Designing a minibinder against ribosomal protein L7ae

The target is the 50S ribosomal protein L7ae from Eubacteriales, a member of a family of RNA-binding proteins. The sequence used here may cover just one domain.

Target sequence: MKVKLINDKFLSLLGLCQKAGKMISGSMQCESAVRSGKVHLLIISEEASEATIDEFTHLCTNRNIPLIITGDKDELGSAIGKHSRTLLAVSDPVFKKLLLKKYQEIQHGGDR

The site spans a helix running through target E50 to T61, a loop at N64 to P66, a strand at L67 to I69, and a second helical stretch from K96 to H108. The binder has 72 residues, and in the starting model its third strand pairs with the target's strand at L67.

Starting binder: GPRLTPAIAEAAAREVRRQFPGSEVLSYRLLRLLKDPEAERRGKRRYLVEVTFRDRDGDALTTAVQVVVPAQ

The predicted pose of the binder on its target:
Amino acid sequence: MKVKLINDKFLSLLGLCQKAGKMISGSMQCESAVRSGKVHLLIISEEASEATIDEFTHLCTNRNIPLIITGDKDELGSAIGKHSRTLLAVSDPVFKKLLLKKYQEIQHGGDR
Amino acid sequence: GPRLTPAIAEAAAREVRRQFPGSEVLSYRLLRLLKDPEAERRGKRRYLVEVTFRDRDGDALTTAVQVVVPAQ
């Protein structure tokens, strides 16, 4: 059995973000987008390597981009209709806020 | 595993306030110790901390931040 899955409503928001054209995925694409100032929120899989977490945490911290670290690669990829994904970059401030709020609700409401 | 200390919590609160000015921190969850040989050479450790806070608009949000603090 897989480790605890992300809440279905959070995954649905990821899908809506992708459908709206506000999601960037892929390591090179995410890095380029972060460096060019297009990213409002970065989501990193819990399965990401330590090197990947360190690199992107550093990049985002230096640019005031908030982070969510959650989910396995298959869940994140499937949420946007793609294969396994380690990184999802949100390029929209409204989806940023919605995702941060939903994630908080999951962490505090879904557990108790 | 590493424990959340006041030094880590204070550093995480500063980082959240830097990223979200006007925020009030509500709680912390230490996620992991990050490998950082440069920090270790200076007697410090790098941590990844999940912080729940209320932003200036009154919304509760959760984000991860990294911090560097003196080694315990």

All structures and binding outcomes here are computed predictions, with no laboratory measurement behind them. Each round makes one replacement in the binder and compares it with the baseline, the best design so far.

Round 1. E50K sends computed binding sharply down. In the baseline, binder E50 on the second strand hydrogen-bonds to target Y103 and Q107 and rests against the tyrosine. With lysine, the model cannot place the binder reliably, so there are no new contacts to read. A likely reason is that a carboxylate accepts hydrogen bonds, which the positive lysine tip cannot do. Glutamate stays.

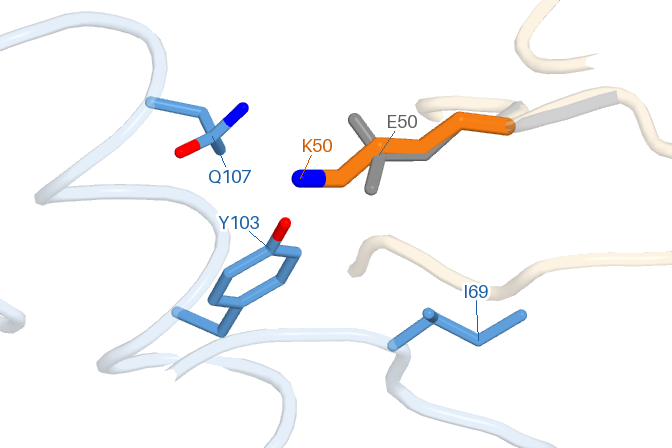
E50K laid onto the baseline pose near target I69, Y103 and Q107, with the old side chain gray, the new one orange and target residues blue. These views use one predicted model apiece and draw its polar contacts as dashes; only those that persist from model to model count as bonds in the text.

Round 2. D55Q gives a poorer predicted binder. Binder D55, on the second strand, forms a salt bridge with target K97, whereas the neutral glutamine finds no lasting partner. Binder D57 also loses its bridge to that lysine. Weaker charge pairing around target K97 probably outweighs the contacts gained elsewhere, and the replacement is dropped.

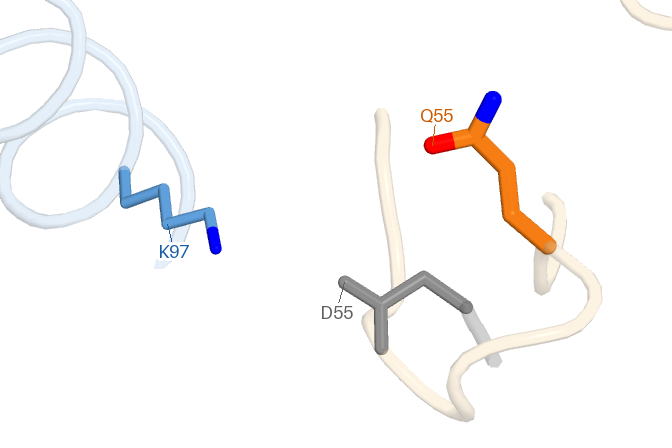
Binder D55Q beside target K97.

Round 3. With T52I, computed binding falls a long way. Binder T52, on the second strand, lies against target H108, and the isoleucine variant yields no trustworthy arrangement of the complex. Isoleucine keeps threonine's branching but is larger and has no hydroxyl, so either crowding or lost polarity could be responsible. The baseline stands.

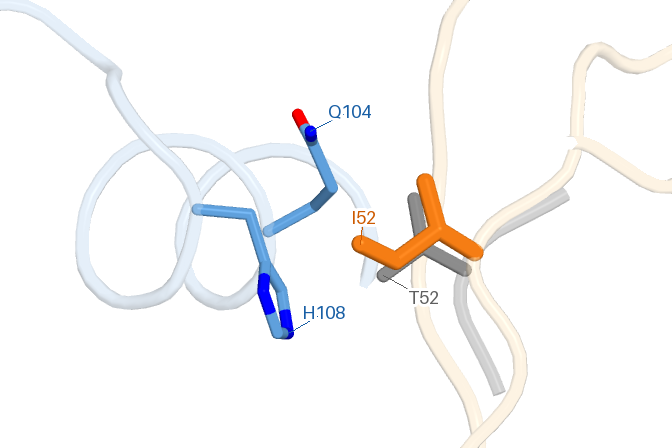
Binder T52I with target Q104 and H108.

Round 4. T62I leaves computed binding about level. On the third strand, binder T62 touches target Y103 and Q104; isoleucine keeps these contacts and also reaches target I68. Elsewhere the exchanges are mixed, including loss of the bridge from binder D55 to target K97. The hydroxyl seems dispensable here, but extra hydrocarbon brings no net benefit, so threonine remains.

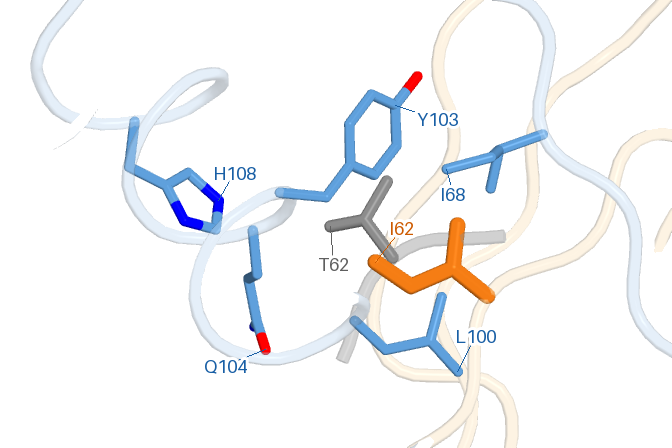
Binder T62I among target I68, L100, Y103, Q104 and H108.

Round 5. A60E makes a better predicted binder. The alanine on the binder's third strand merely touches target Q104, while glutamate both lies against it and forms a hydrogen bond with it. Further along the strand, binder A64 gains side-chain contact with target L67. A carboxylate suits the glutamine's amide and may also benefit from the nearby target lysines. This design becomes the baseline.

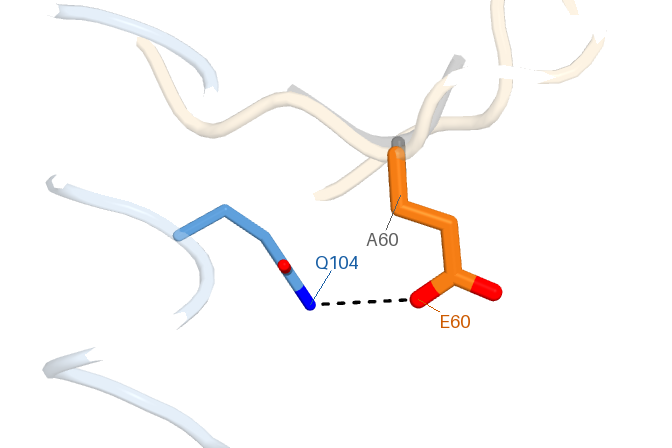
Binder A60E next to target Q104.

Round 6. Computed binding drops steeply with D55E. Glutamate retains the salt bridge that aspartate makes to target K97, and the noted loss lies elsewhere, between binder K35 and target E50. These contacts do not readily explain so large a fall. Together with round 2, the result suggests that aspartate's short reach matters and that charge alone is insufficient. D55 is kept.

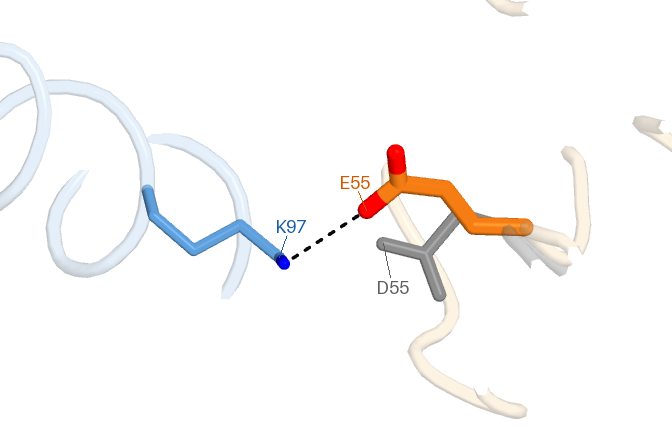
Binder D55E beside target K97.

Round 7. E60Q is a poorer predicted binder than the baseline. Glutamine preserves the hydrogen bond and close contact with target Q104, though binder A64 loses the side-chain contact with target L67 gained in round 5. Since the two side chains have nearly the same shape, glutamate's advantage plausibly comes from its charge, on a helix bearing target K97 and K101. E60 carries forward.

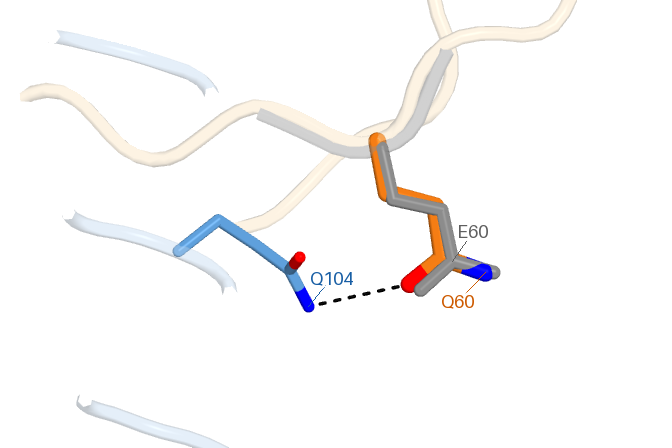
Binder E60Q next to target Q104.

Round 8. L61V brings a large fall in computed binding. From the third strand, binder L61 nestles against target L100 and K101; the shorter valine touches target P66 instead. Binder F20 also leaves target L100, and binder R18 loses its hydrogen bonds to target T61 and N64. Leucine's reach seems necessary to fill this hydrophobic patch, and it is retained.

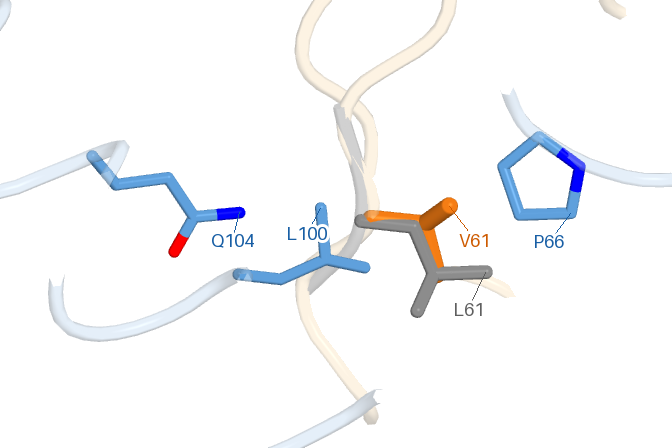
L61V near target P66, L100 and Q104, with the old binder laid onto the new pose.

Round 9. T62N produces a much poorer predicted binder. Asparagine still touches target Y103 and Q104 and even adds a hydrogen bond to Q104, but binder E50 no longer rests against target Y103. Threonine and the isoleucine tolerated in round 4 both branch at the beta carbon, which favors strand structure. Asparagine lacks that branch and may support the strand less well. The baseline is unchanged.

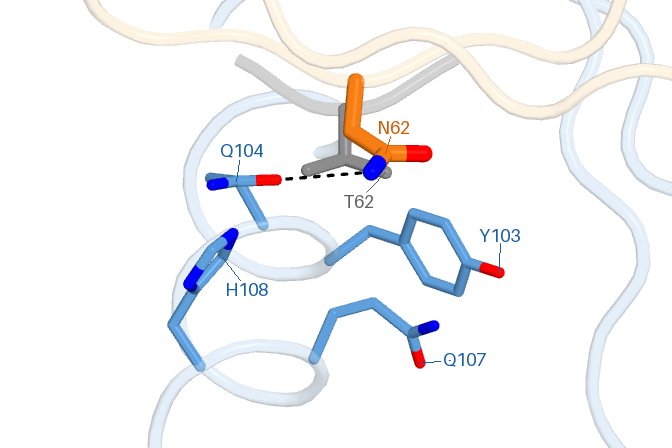
Binder T62N with target Y103, Q104, Q107 and H108.

Round 10. D55Y takes computed binding far down. In place of the aspartate paired with target K97 there is now a bulky, uncharged ring, and no dependable model of the complex emerges. Glutamine, glutamate and tyrosine all fare worse at this binder position, which points to a need for a side chain both short and acidic. Aspartate stays.

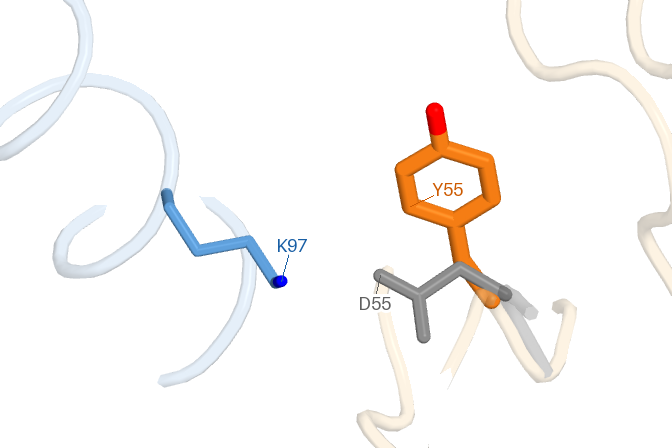
D55Y laid onto the baseline pose beside target K97.

Round 11. R32Q makes no appreciable difference to computed binding. Binder R32, on the first strand, only grazes target E50 and I53, and glutamine grazes just I53. Binder F20 picks up contact with target K96. The arginine's charge apparently contributes little at this edge of the interface, and the replacement is not adopted.

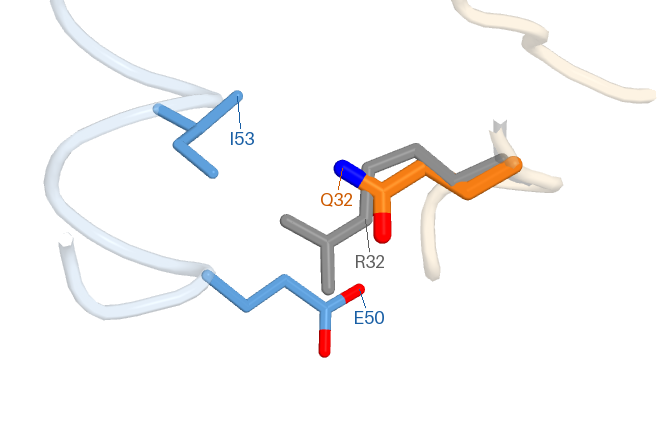
Binder R32Q near target E50 and I53.

Round 12. After Q66G, computed binding is essentially unchanged. Binder Q66, on the third strand, hydrogen-bonds to target T57 and lies against T57 and T61, which glycine only brushes. Losing the entire side chain at so little cost suggests that its contacts are worth less than they appear. Glutamine remains in the baseline.

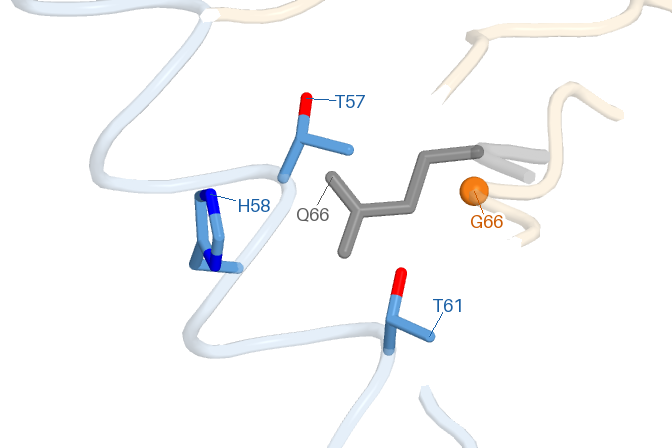
Binder Q66G facing target T57, H58 and T61.

Round 13. E15Q raises computed binding. On the binder's first helix, E15 hardly reaches target T61. Glutamine settles against that residue and hydrogen-bonds to its backbone and to target N64, taking over from binder R18. An amide can donate a hydrogen bond to a backbone carbonyl, which a charged carboxylate cannot, and this may underlie the gain. Binder Q19 and F20 also add contacts with target N64 and K96, respectively. The new baseline carries Q15 and E60.

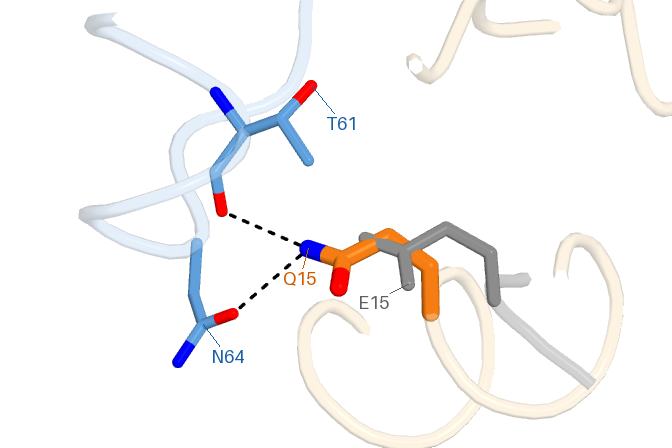
Binder E15Q with target T61 and N64.

Round 14. R32N yields a poorer predicted binder. The binder's arginine makes glancing contact with target I53, and asparagine makes equally faint contact with target E50, so the contacts do not account for the decline. Because glutamine was tolerated in round 11, asparagine's weaker preference for strands is a possible cause. R32 is retained.

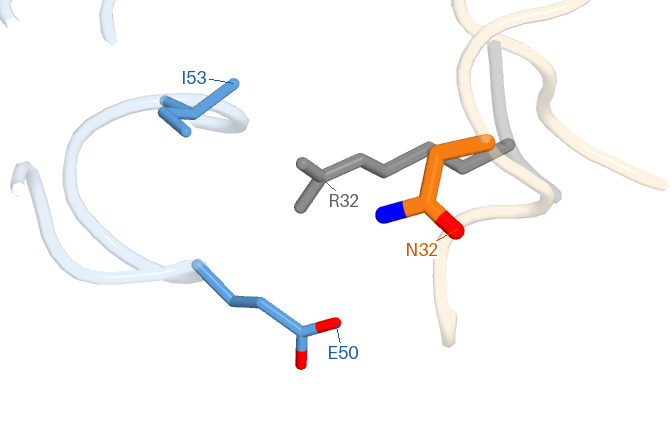
Binder R32N near target E50 and I53.

Round 15. Q66G, now made on the baseline containing Q15, again holds computed binding steady. Here the glutamine hydrogen-bonds to target T57, H58 and the backbone of D54, while glycine keeps only a hydrogen bond from its own backbone to target T61. Binder L34 and R46 gain contacts with target D54, perhaps compensating for the loss. The baseline stays as it is.

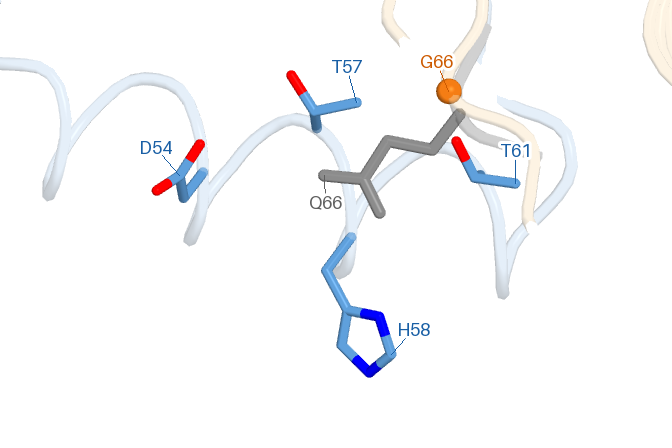
Binder Q66G with target D54, T57, H58 and T61.

Round 16. L61Q is a far poorer predicted binder. Leucine sits against target K97, L100 and K101, whereas glutamine only skims target P66, K96, L100 and Q104. The binder shifts on the target, and its Q15 loses hold of target T61 and N64. Glutamine has the length but is polar, and valine in round 8 is nonpolar but short, so this position seems to require both reach and hydrophobicity. Leucine stays.

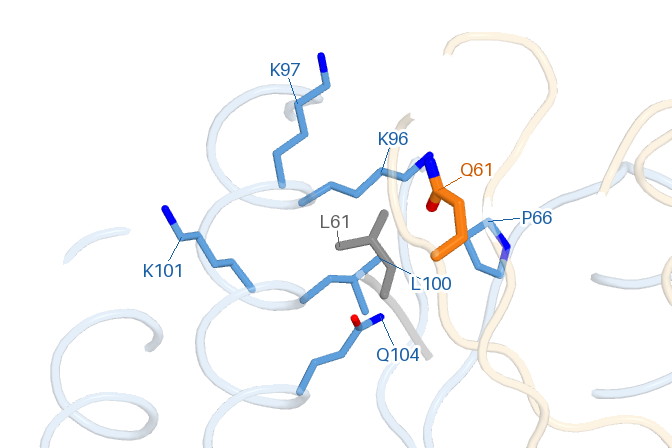
Binder L61Q among target P66, K96, K97, L100, K101 and Q104.

Round 17. Computed binding stays roughly where it was with D59E. Binder D59, on the third strand, forms salt bridges with target K97 and K101. Glutamate still touches these lysines but bridges only to K101, while binder R46 gains a bridge to target D54. This position appears more forgiving of length than binder position 55, but with no gain, aspartate is kept.

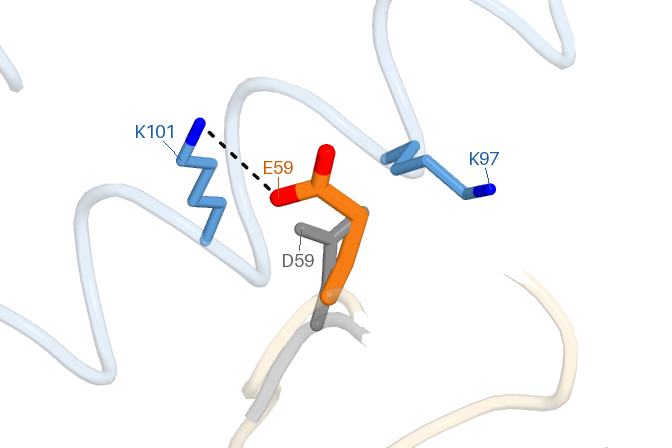
Binder D59E with target K97 and K101.

Round 18. With Q66A, computed binding goes up. Alanine gives up the glutamine's hydrogen bonds along the target helix and makes only light contact with target T57 and T61. Binder Q19 reaches target P66, and binder R46 forms a salt bridge with target D54, although binder D36 comes close to that same negative charge. The bridge also appears in round 17 without a gain, so it is unlikely to be the whole explanation. Alanine may free space as glycine does while keeping the strand more rigid. The replacement is kept.

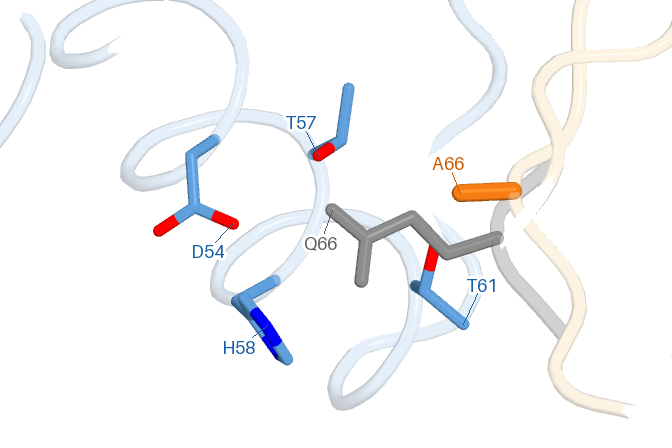
Binder Q66A with target D54, T57, H58 and T61.

The best design overall combines A60E, E15Q and Q66A. It is a far better predicted binder than the starting design, and its interface is modelled with confidence.

Final binder: GPRLTPAIAEAAARQVRRQFPGSEVLSYRLLRLLKDPEAERRGKRRYLVEVTFRDRDGDELTTAVAVVVPAQ

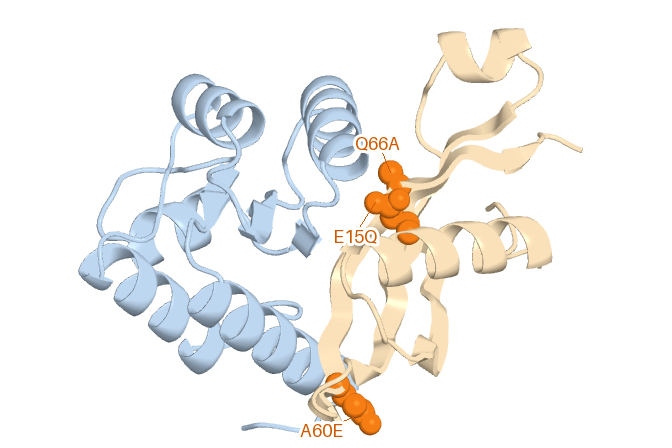
The final complex, with the target pale blue, the binder pale orange and the side chains that differ from the start as orange spheres.

Against this target, the predictions favor a binder strand paired with target L67, flanked by well-fitted side chains. Binder position 61 needs leucine's nonpolar reach toward target L100 and K101, and position 62 prefers a beta-branched residue against target Y103 and Q104. Acidic residues suit this same target helix: glutamate at binder position 50 for Y103 and Q107, aspartate at 55 for K97, either acid at 59 for K101, and glutamate at 60 for Q104. Threonine at binder position 52 suits target H108.

On the other side of the site, the predictions favor glutamine at binder position 15 for target T61 and N64, and a small alanine at 66. They argue against reversing the charge at binder position 50, enlarging 55, putting isoleucine at 52, making 61 shorter or polar, removing the charge at 60, and placing asparagine at strand positions 32 or 62. An added hydrogen bond does not by itself make a better predicted binder, and the fit of the side chain to its strand and surroundings appears to count as much.